A minibinder for bacterial peptide deformylase

A leucine on one helix of bacterial peptide deformylase, directly after a glutamate and an aspartate, marks the site considered here, where greasy and charged surfaces meet. The binder is a helical protein of 67 residues. Every structure and change in binding below is a computational prediction, and none has been observed in an experiment.

Target sequence: MEEIALRIRVYGDASLRRKARLVRKITKYHRVILSQMAQLMYAESGVGLAAPQVGFDEAMLVVDIGSGLYKLINPVIVRKQGRQSIEEGCLSVPGVCIKVKRAKNVIIQAQDEDGRPISLNAEDLLACVMQHEIDHLQGKLIVDYAPLFKKISIRKKLEAMKQASKNEKMHQSNTKSCELQL

Starting binder: GEADLRALFDELRFSPLQRPVFRFLLRQGFGGSSLRRQLRYLYRRRGPDLPRAEAQAIAERIIAAAQ

A model of the two together, with the target as the first chain:
Amino acid sequence: MEEIALRIRVYGDASLRRKARLVRKITKYHRVILSQMAQLMYAESGVGLAAPQVGFDEAMLVVDIGSGLYKLINPVIVRKQGRQSIEEGCLSVPGVCIKVKRAKNVIIQAQDEDGRPISLNAEDLLACVMQHEIDHLQGKLIVDYAPLFKKISIRKKLEAMKQASKNEKMHQSNTKSCELQL
Amino acid sequence: GEADLRALFDELRFSPLQRPVFRFLLRQGFGGSSLRRQLRYLYRRRGPDLPRAEAQAIAERIIAAAQ
């Protein structure tokens, strides 16, 4: 079994801002990456992780809110309904919590790691986590949702992350200030 | 309070992942129906979910323990 040493990329890393490409052919390599992403997510006590967060520019994500692991390839939200807001943390933006408005219910179409179609009806927390991870596939981060006053209050922290990211000095999960890392 | 909540989580055998998820749900103001839904997700295997009445009773205990 191949072991791939994935590490979580932090704010300032260009990989977090690129749009992920669709996976056209699902191979054993993708299954290995998804497995390693899940292991890293658990090790960092997160409930979700998207491929751009580990430097991979393909449309893949993993989610587990304690009810079982989802491995989704090429996920697309095809319906949004309702509204909710929660305080979201992100493993790629350590020490930052943003209250983000999300749809309360989403229907997601995707493929599993064998290429079979998935249709998932996600509600409440699962809906928030899925929307958060799919945002990563579009190069979007929770800081993009912050109102101006919040952006001002976290500006120094974001600059520090950006400088540390350039120097590759950041370690995942050194400090987790938000209750839940989506 | 926290002592009651921890004791209940021990009784329910919540995993290290499940405990912070439920604490988060409580602090974000998710109601009893949302907690019941999350419990049914957590107990799901391939096949049937946790019975609705049992999930509701557990959700009510969690809310009570958190107070």

Each mutant carries a replacement in the binder and is compared with the template, meaning the best design so far.

Q: Is the F24L mutant predicted to be a worse binder than the starting template?

A: Yes, it is. Phe24, on binder helix 2, rests against the target's Ile86, Leu125, Glu179 and Leu180. The mutant has no reliable modelled pose, so its contacts are unknown. Leucine is also hydrophobic, but its branched shape may be a poor substitute for a flat ring.

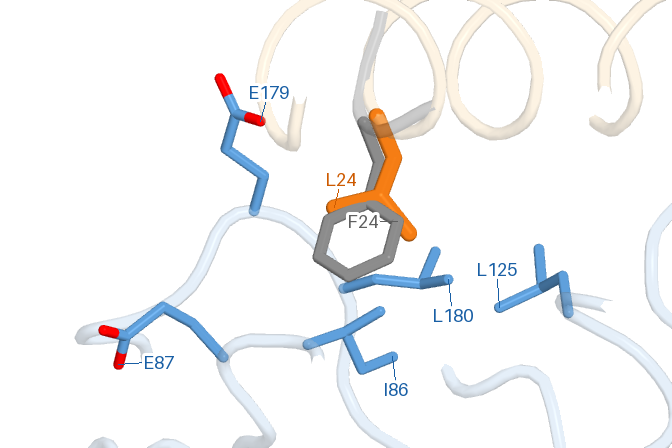
F24L, with the old side chain gray, the new one orange, and target Ile86, Glu87, Leu125, Glu179 and Leu180 blue. Dashes in these pictures mark polar contacts in a single prediction; a bond that most other predictions lack is treated as absent in the text.

Q: Is complex formation predicted to be favored or disfavored by R37A?

A: Disfavored. Arg37, on binder helix 3, lies against target Glu123 and Asp124 and forms salt bridges with them. Alanine has neither the reach nor the charge, and with no dependable structure for the mutant, it is unclear which loss matters.

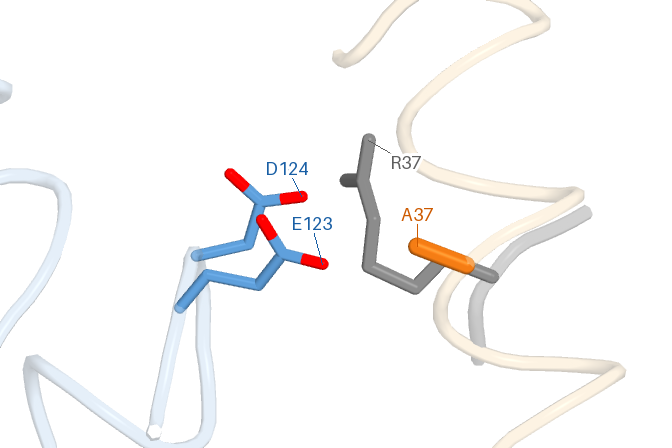
R37A beside target Glu123 and Asp124.

Q: Can the L25F mutant out-bind the template in the model?

A: No, it falls short. Leu25 on binder helix 2 meets target Leu125, a simple hydrophobic pairing. The mutant cannot be placed with confidence, but the bulkier ring may not fit the space.

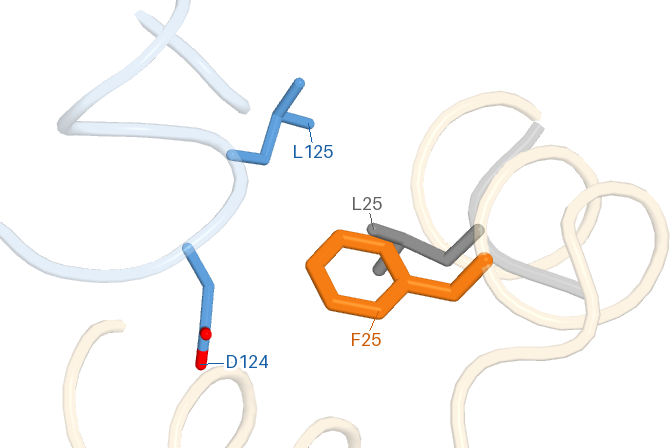
L25F with target Asp124 and Leu125.

Q: If L25K is made, does predicted binding suffer?

A: Yes, severely. Again no trustworthy pose emerges. Lysine would bring a charge to where the binder's leucine touches target Leu125, and withdrawing a charge from water is costly. Together with L25F, this suggests that both shape and nonpolar character count here.

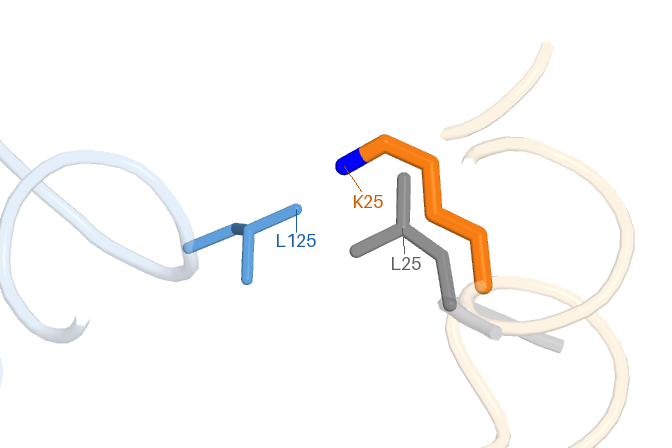
L25K next to target Leu125.

Q: How does the P20R mutant compare with the template in predicted affinity?

A: It outperforms it by a wide margin. Pro20, on binder helix 2, has no lasting target contact, whereas arginine reaches target Ser45, leaning on it and hydrogen bonding to its backbone. The binder's Arg45 also gains contact with target Gly68. The new contacts probably help, and removing proline may ease the helix as well. This mutant becomes the template.

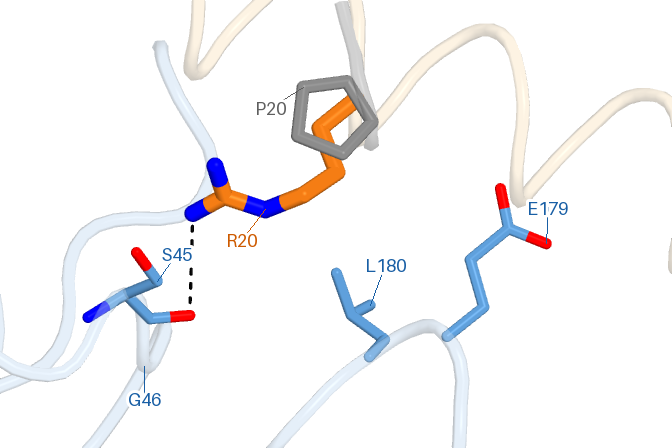
P20R with target Ser45, Gly46, Glu179 and Leu180.

Q: Is the binder expected to be worse after R37L?

A: No, it is expected to bind about as well. Leucine gives up the salt bridges but still lies against target Glu123 and Asp124. Since alanine does worse, albeit on the earlier template, covering this surface appears to matter more than matching its charge. The template keeps Arg37.

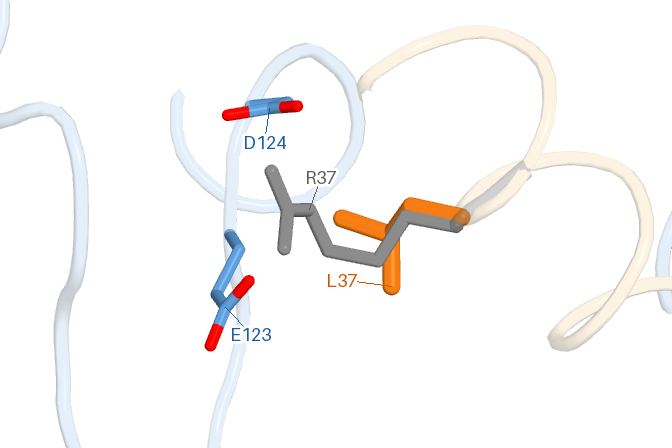
R37L beside target Glu123 and Asp124.

Q: Does Q38L favor or disfavor the modelled complex?

A: Neither. Gln38, on binder helix 3, touches target Ile65 and hydrogen bonds to its backbone, while leucine keeps only the packing. Elsewhere, binder Tyr41 loses its hydrogen bond to target Glu123, binder Arg45 leaves target Ser67, and binder Arg37 nears the like charge of target Lys104. These changes look unfavorable and do not explain the tie. Gln38 stays.

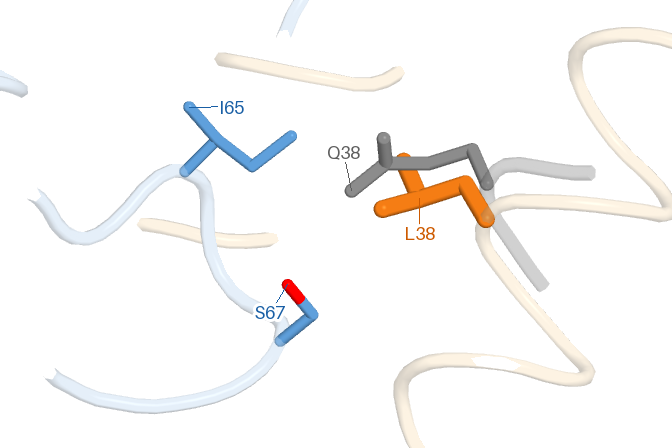
Q38L with target Ile65 and Ser67.

Q: Is the Y41A mutant predicted to out-bind the template?

A: Yes, it is. Tyr41, on binder helix 3, hydrogen bonds to the backbone of target Glu123 and rests on target Leu126. Alanine only grazes target Ser67, and binder Arg37 stops packing against Glu123. Lost contacts cannot by themselves explain a gain, though the large ring may be awkward to accommodate. Y41A joins P20R in the template.

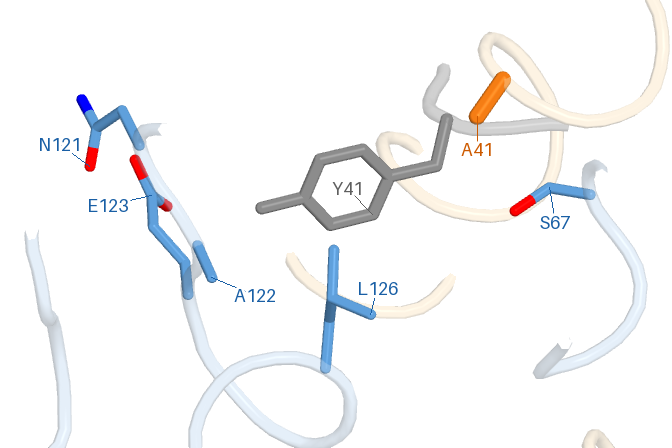
Y41A with target Ser67, Glu123 and Leu126.

Q: Would computed binding suffer with R20Y?

A: Yes, it would. In this template, Arg20 lies against target Ser45. Tyrosine instead contacts target Glu179 and Leu180, hydrogen bonding to the Glu179 backbone. Binder Arg37 regains its packing with target Glu123, while binder Gln38 loses its packing with target Ile65. The Ser45 loop may be the more useful partner for this position, so arginine stays.

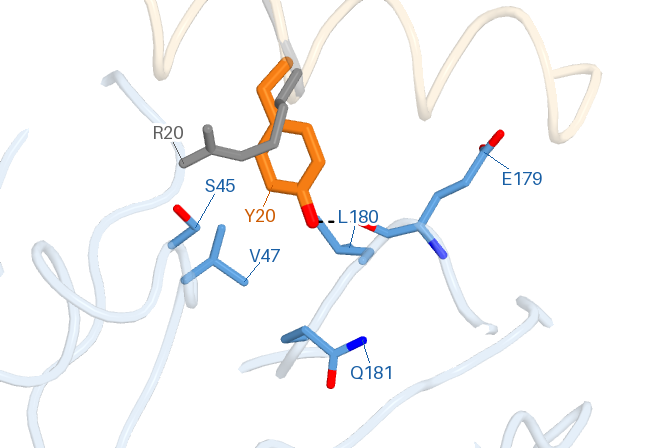
R20Y among target Ser45, Val47, Glu179 and Leu180.

Q: Where does the predicted affinity of the F24W mutant stand against the template's?

A: Far below it. Tryptophan touches the same target residues as phenylalanine (Ile86, Leu125, Glu179 and Leu180), but binder Gln28 loses its hydrogen bond to the backbone of target Glu87. The larger ring plausibly wedges that end of helix 2 out of position.

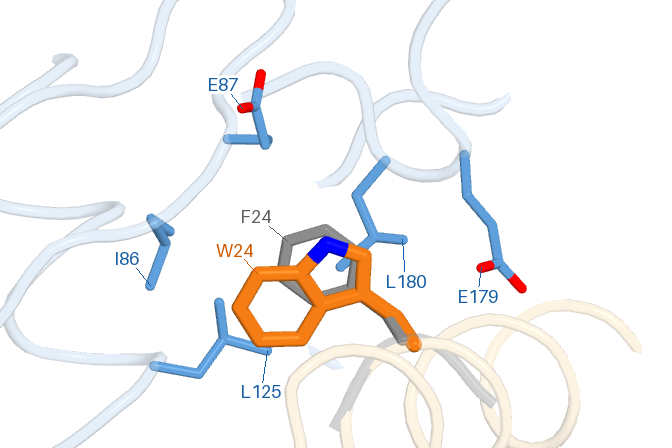
F24W with target Ile86, Glu87, Leu125, Glu179 and Leu180.

Q: Does V21N make a worse binder in the model?

A: Yes, a much worse one. Val21, on binder helix 2, sits against target Ile65. Asparagine keeps that contact, hydrogen bonds to the Ile65 backbone and reaches target Leu125. Binder Leu17 also gains contact with Ile65, but binder Gln38 loses its hydrogen bond and packing there. A likely reading is that the new bond merely displaces an existing one, while putting a polar amide among greasy side chains.

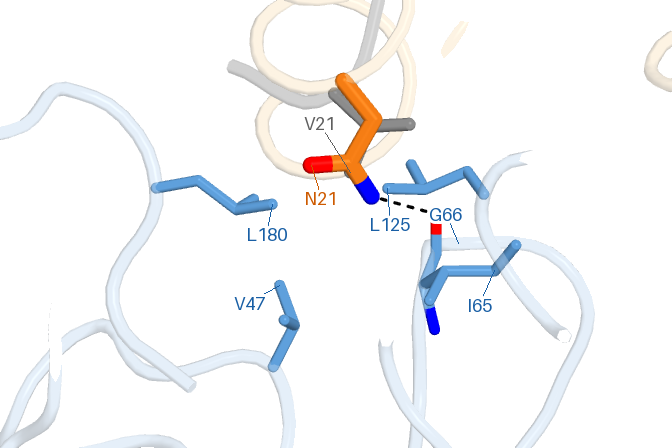
V21N among target Val47, Ile65, Gly66 and Leu125.

Q: Is complex formation expected to be favored or disfavored by S15T?

A: Favored. Position 15 lies in a binder loop, and neither serine nor threonine makes a persistent target contact, so the interface offers no explanation. The branched threonine might steady the approach to helix 2. The template is now S15T/P20R/Y41A.

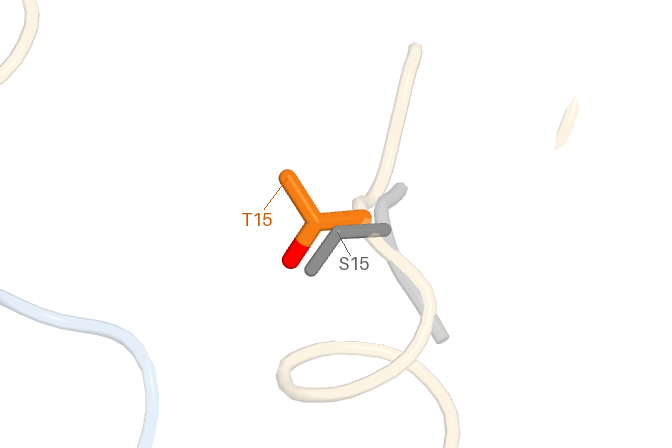
S15T, with no target residue near enough to be drawn.

Q: Can the Q18Y mutant beat the template in computed binding?

A: No, it falls far short. Gln18, on binder helix 2, hydrogen bonds to the backbone of target Gly66, and tyrosine touches that glycine without making the bond. Binder Gln38 also loses its hydrogen bond and packing with target Ile65, and binder Arg27 its packing with target Glu179. Glycine leaves the main chain accessible, which seems to suit a slim amide better than a broad ring.

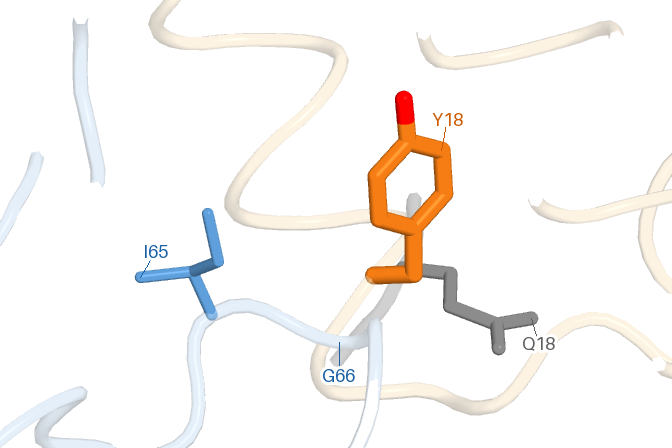
Q18Y beside target Ile65 and Gly66.

Q: If R27N is made, is binding expected to suffer?

A: No, it is expected to hold steady. Arg27, on binder helix 2, forms a salt bridge with target Glu179. Asparagine stays in contact and offers a hydrogen bond instead, so a neutral polar partner apparently suffices. The template retains Arg27.

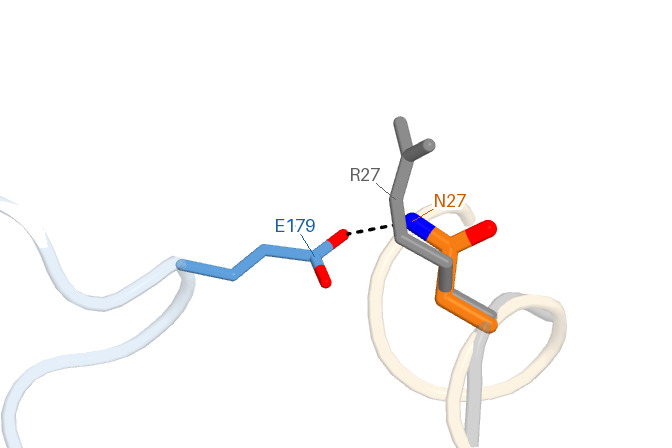
R27N next to target Glu179.

Q: How does the R23E mutant compare with the template in modelled affinity?

A: It matches it closely. Arg23, on binder helix 2, only brushes target Glu179, and glutamate has no regular target contact. The position is probably too peripheral for a charge reversal to register, and the replacement is not kept.

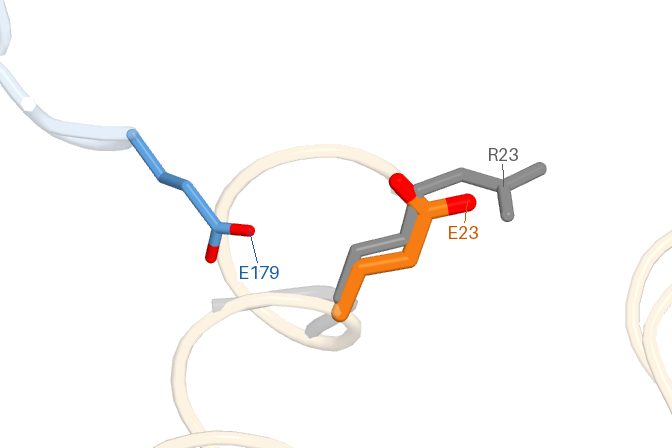
R23E with target Glu179.

Q: Is the F24H mutant a worse predicted binder than the template?

A: No, it is about the same. Histidine gives up the packing against target Ile86 and Leu125 but keeps that with Glu179 and Leu180. It hydrogen bonds to the backbone of target Glu87, and its own backbone bonds to Glu179. These polar contacts may repay the lost hydrophobic ones, while the ring remains flat and compact. Phe24 stays.

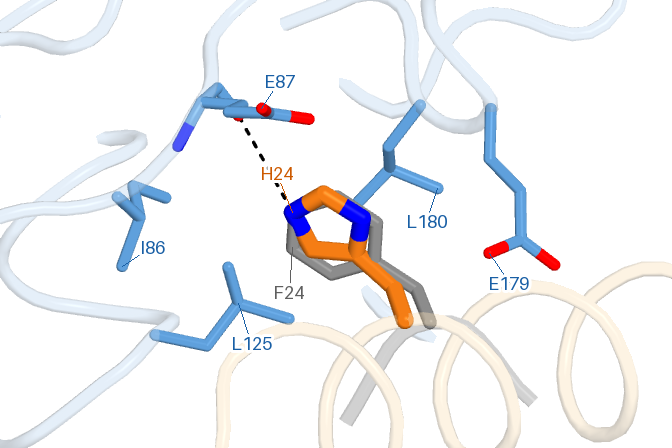
F24H with target Ile86, Glu87, Leu125, Glu179 and Leu180.

Q: Does R45H favor or disfavor complex formation in the prediction?

A: It favors it. At this position on binder helix 3, arginine and histidine both lie against target Ser67 and Gly68, so the contacts leave the gain unexplained. A less flexible side chain may settle on this loop at a lower cost. R45H enters the template.

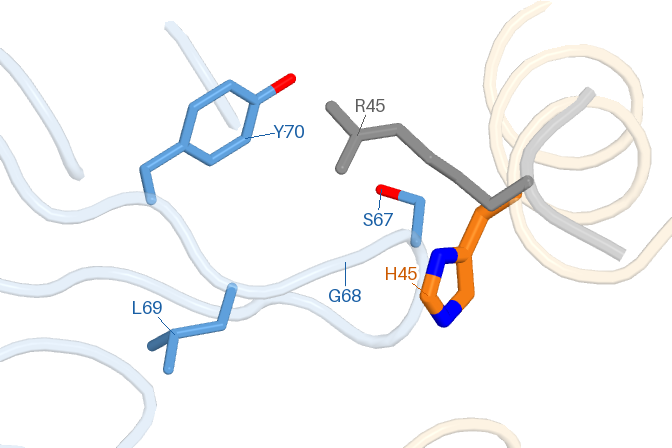
R45H with target Ser67, Gly68, Leu69 and Tyr70.

Q: With His45 in the binder, can the F24H mutant out-bind the template in the model?

A: No, it ties. Histidine again trades packing with target Ile86 and Leu125 for hydrogen bonds to Glu87 and Glu179. Its side chain now bonds to Glu179 too, and binder Gln38 gains a hydrogen bond to target Ser67. Such bonds may add little because they replace bonds to water. Phe24 is retained.

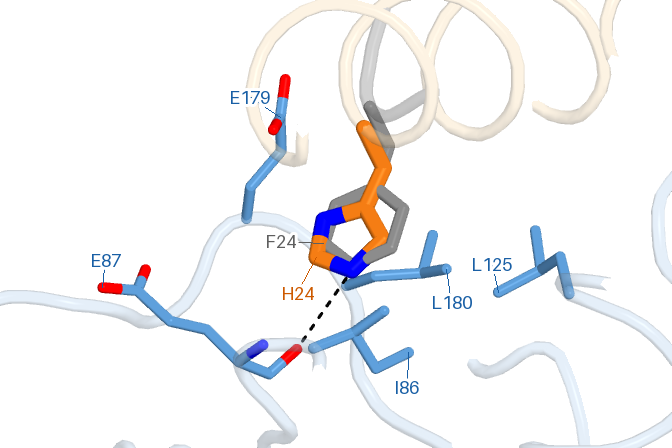
F24H in the His45 template, with target Ile86, Glu87, Leu125, Glu179 and Leu180.

The best design of the series is S15T/P20R/Y41A/R45H. It is predicted to bind far better than the starting binder, and its interface is modelled with confidence.

Final sequence: GEADLRALFDELRFTPLQRRVFRFLLRQGFGGSSLRRQLRALYRHRGPDLPRAEAQAIAERIIAAAQ

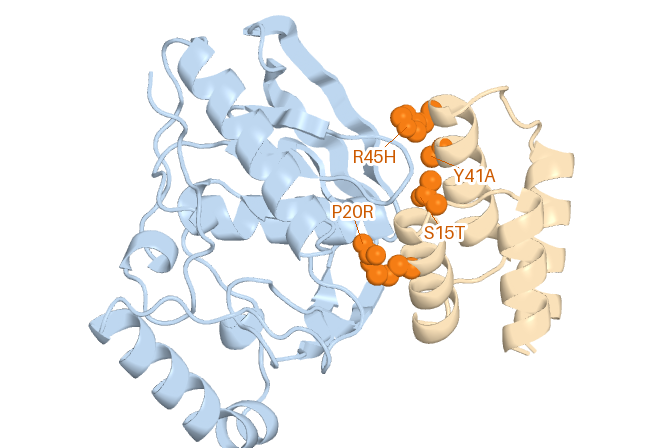
The whole final complex, with the target pale blue, the binder pale orange and the side chains that differ from the start as orange spheres.

For this target, the predictions favor a closely fitted hydrophobic face on binder helix 2: Val21 against target Ile65, Leu25 against target Leu125, and Phe24 among target Ile86, Leu125 and Leu180, with histidine an acceptable alternative to that ring. Around this face, they favor side chains that reach the target's backbone, with binder Gln18 at Gly66, Arg20 at Ser45 and, on indirect evidence, Gln28 at Glu87. On binder helix 3 they prefer arginine or leucine over alanine at 37, a small alanine at 41 and histidine at 45, and in the loop before helix 2 they prefer threonine at 15.

The salt bridges from binder positions 27 and 37 each appear dispensable as long as contact remains. The predictions argue against leucine or tryptophan at 24, a ring or a charge at 25, a polar amide at 21, and tyrosine at 18 or 20.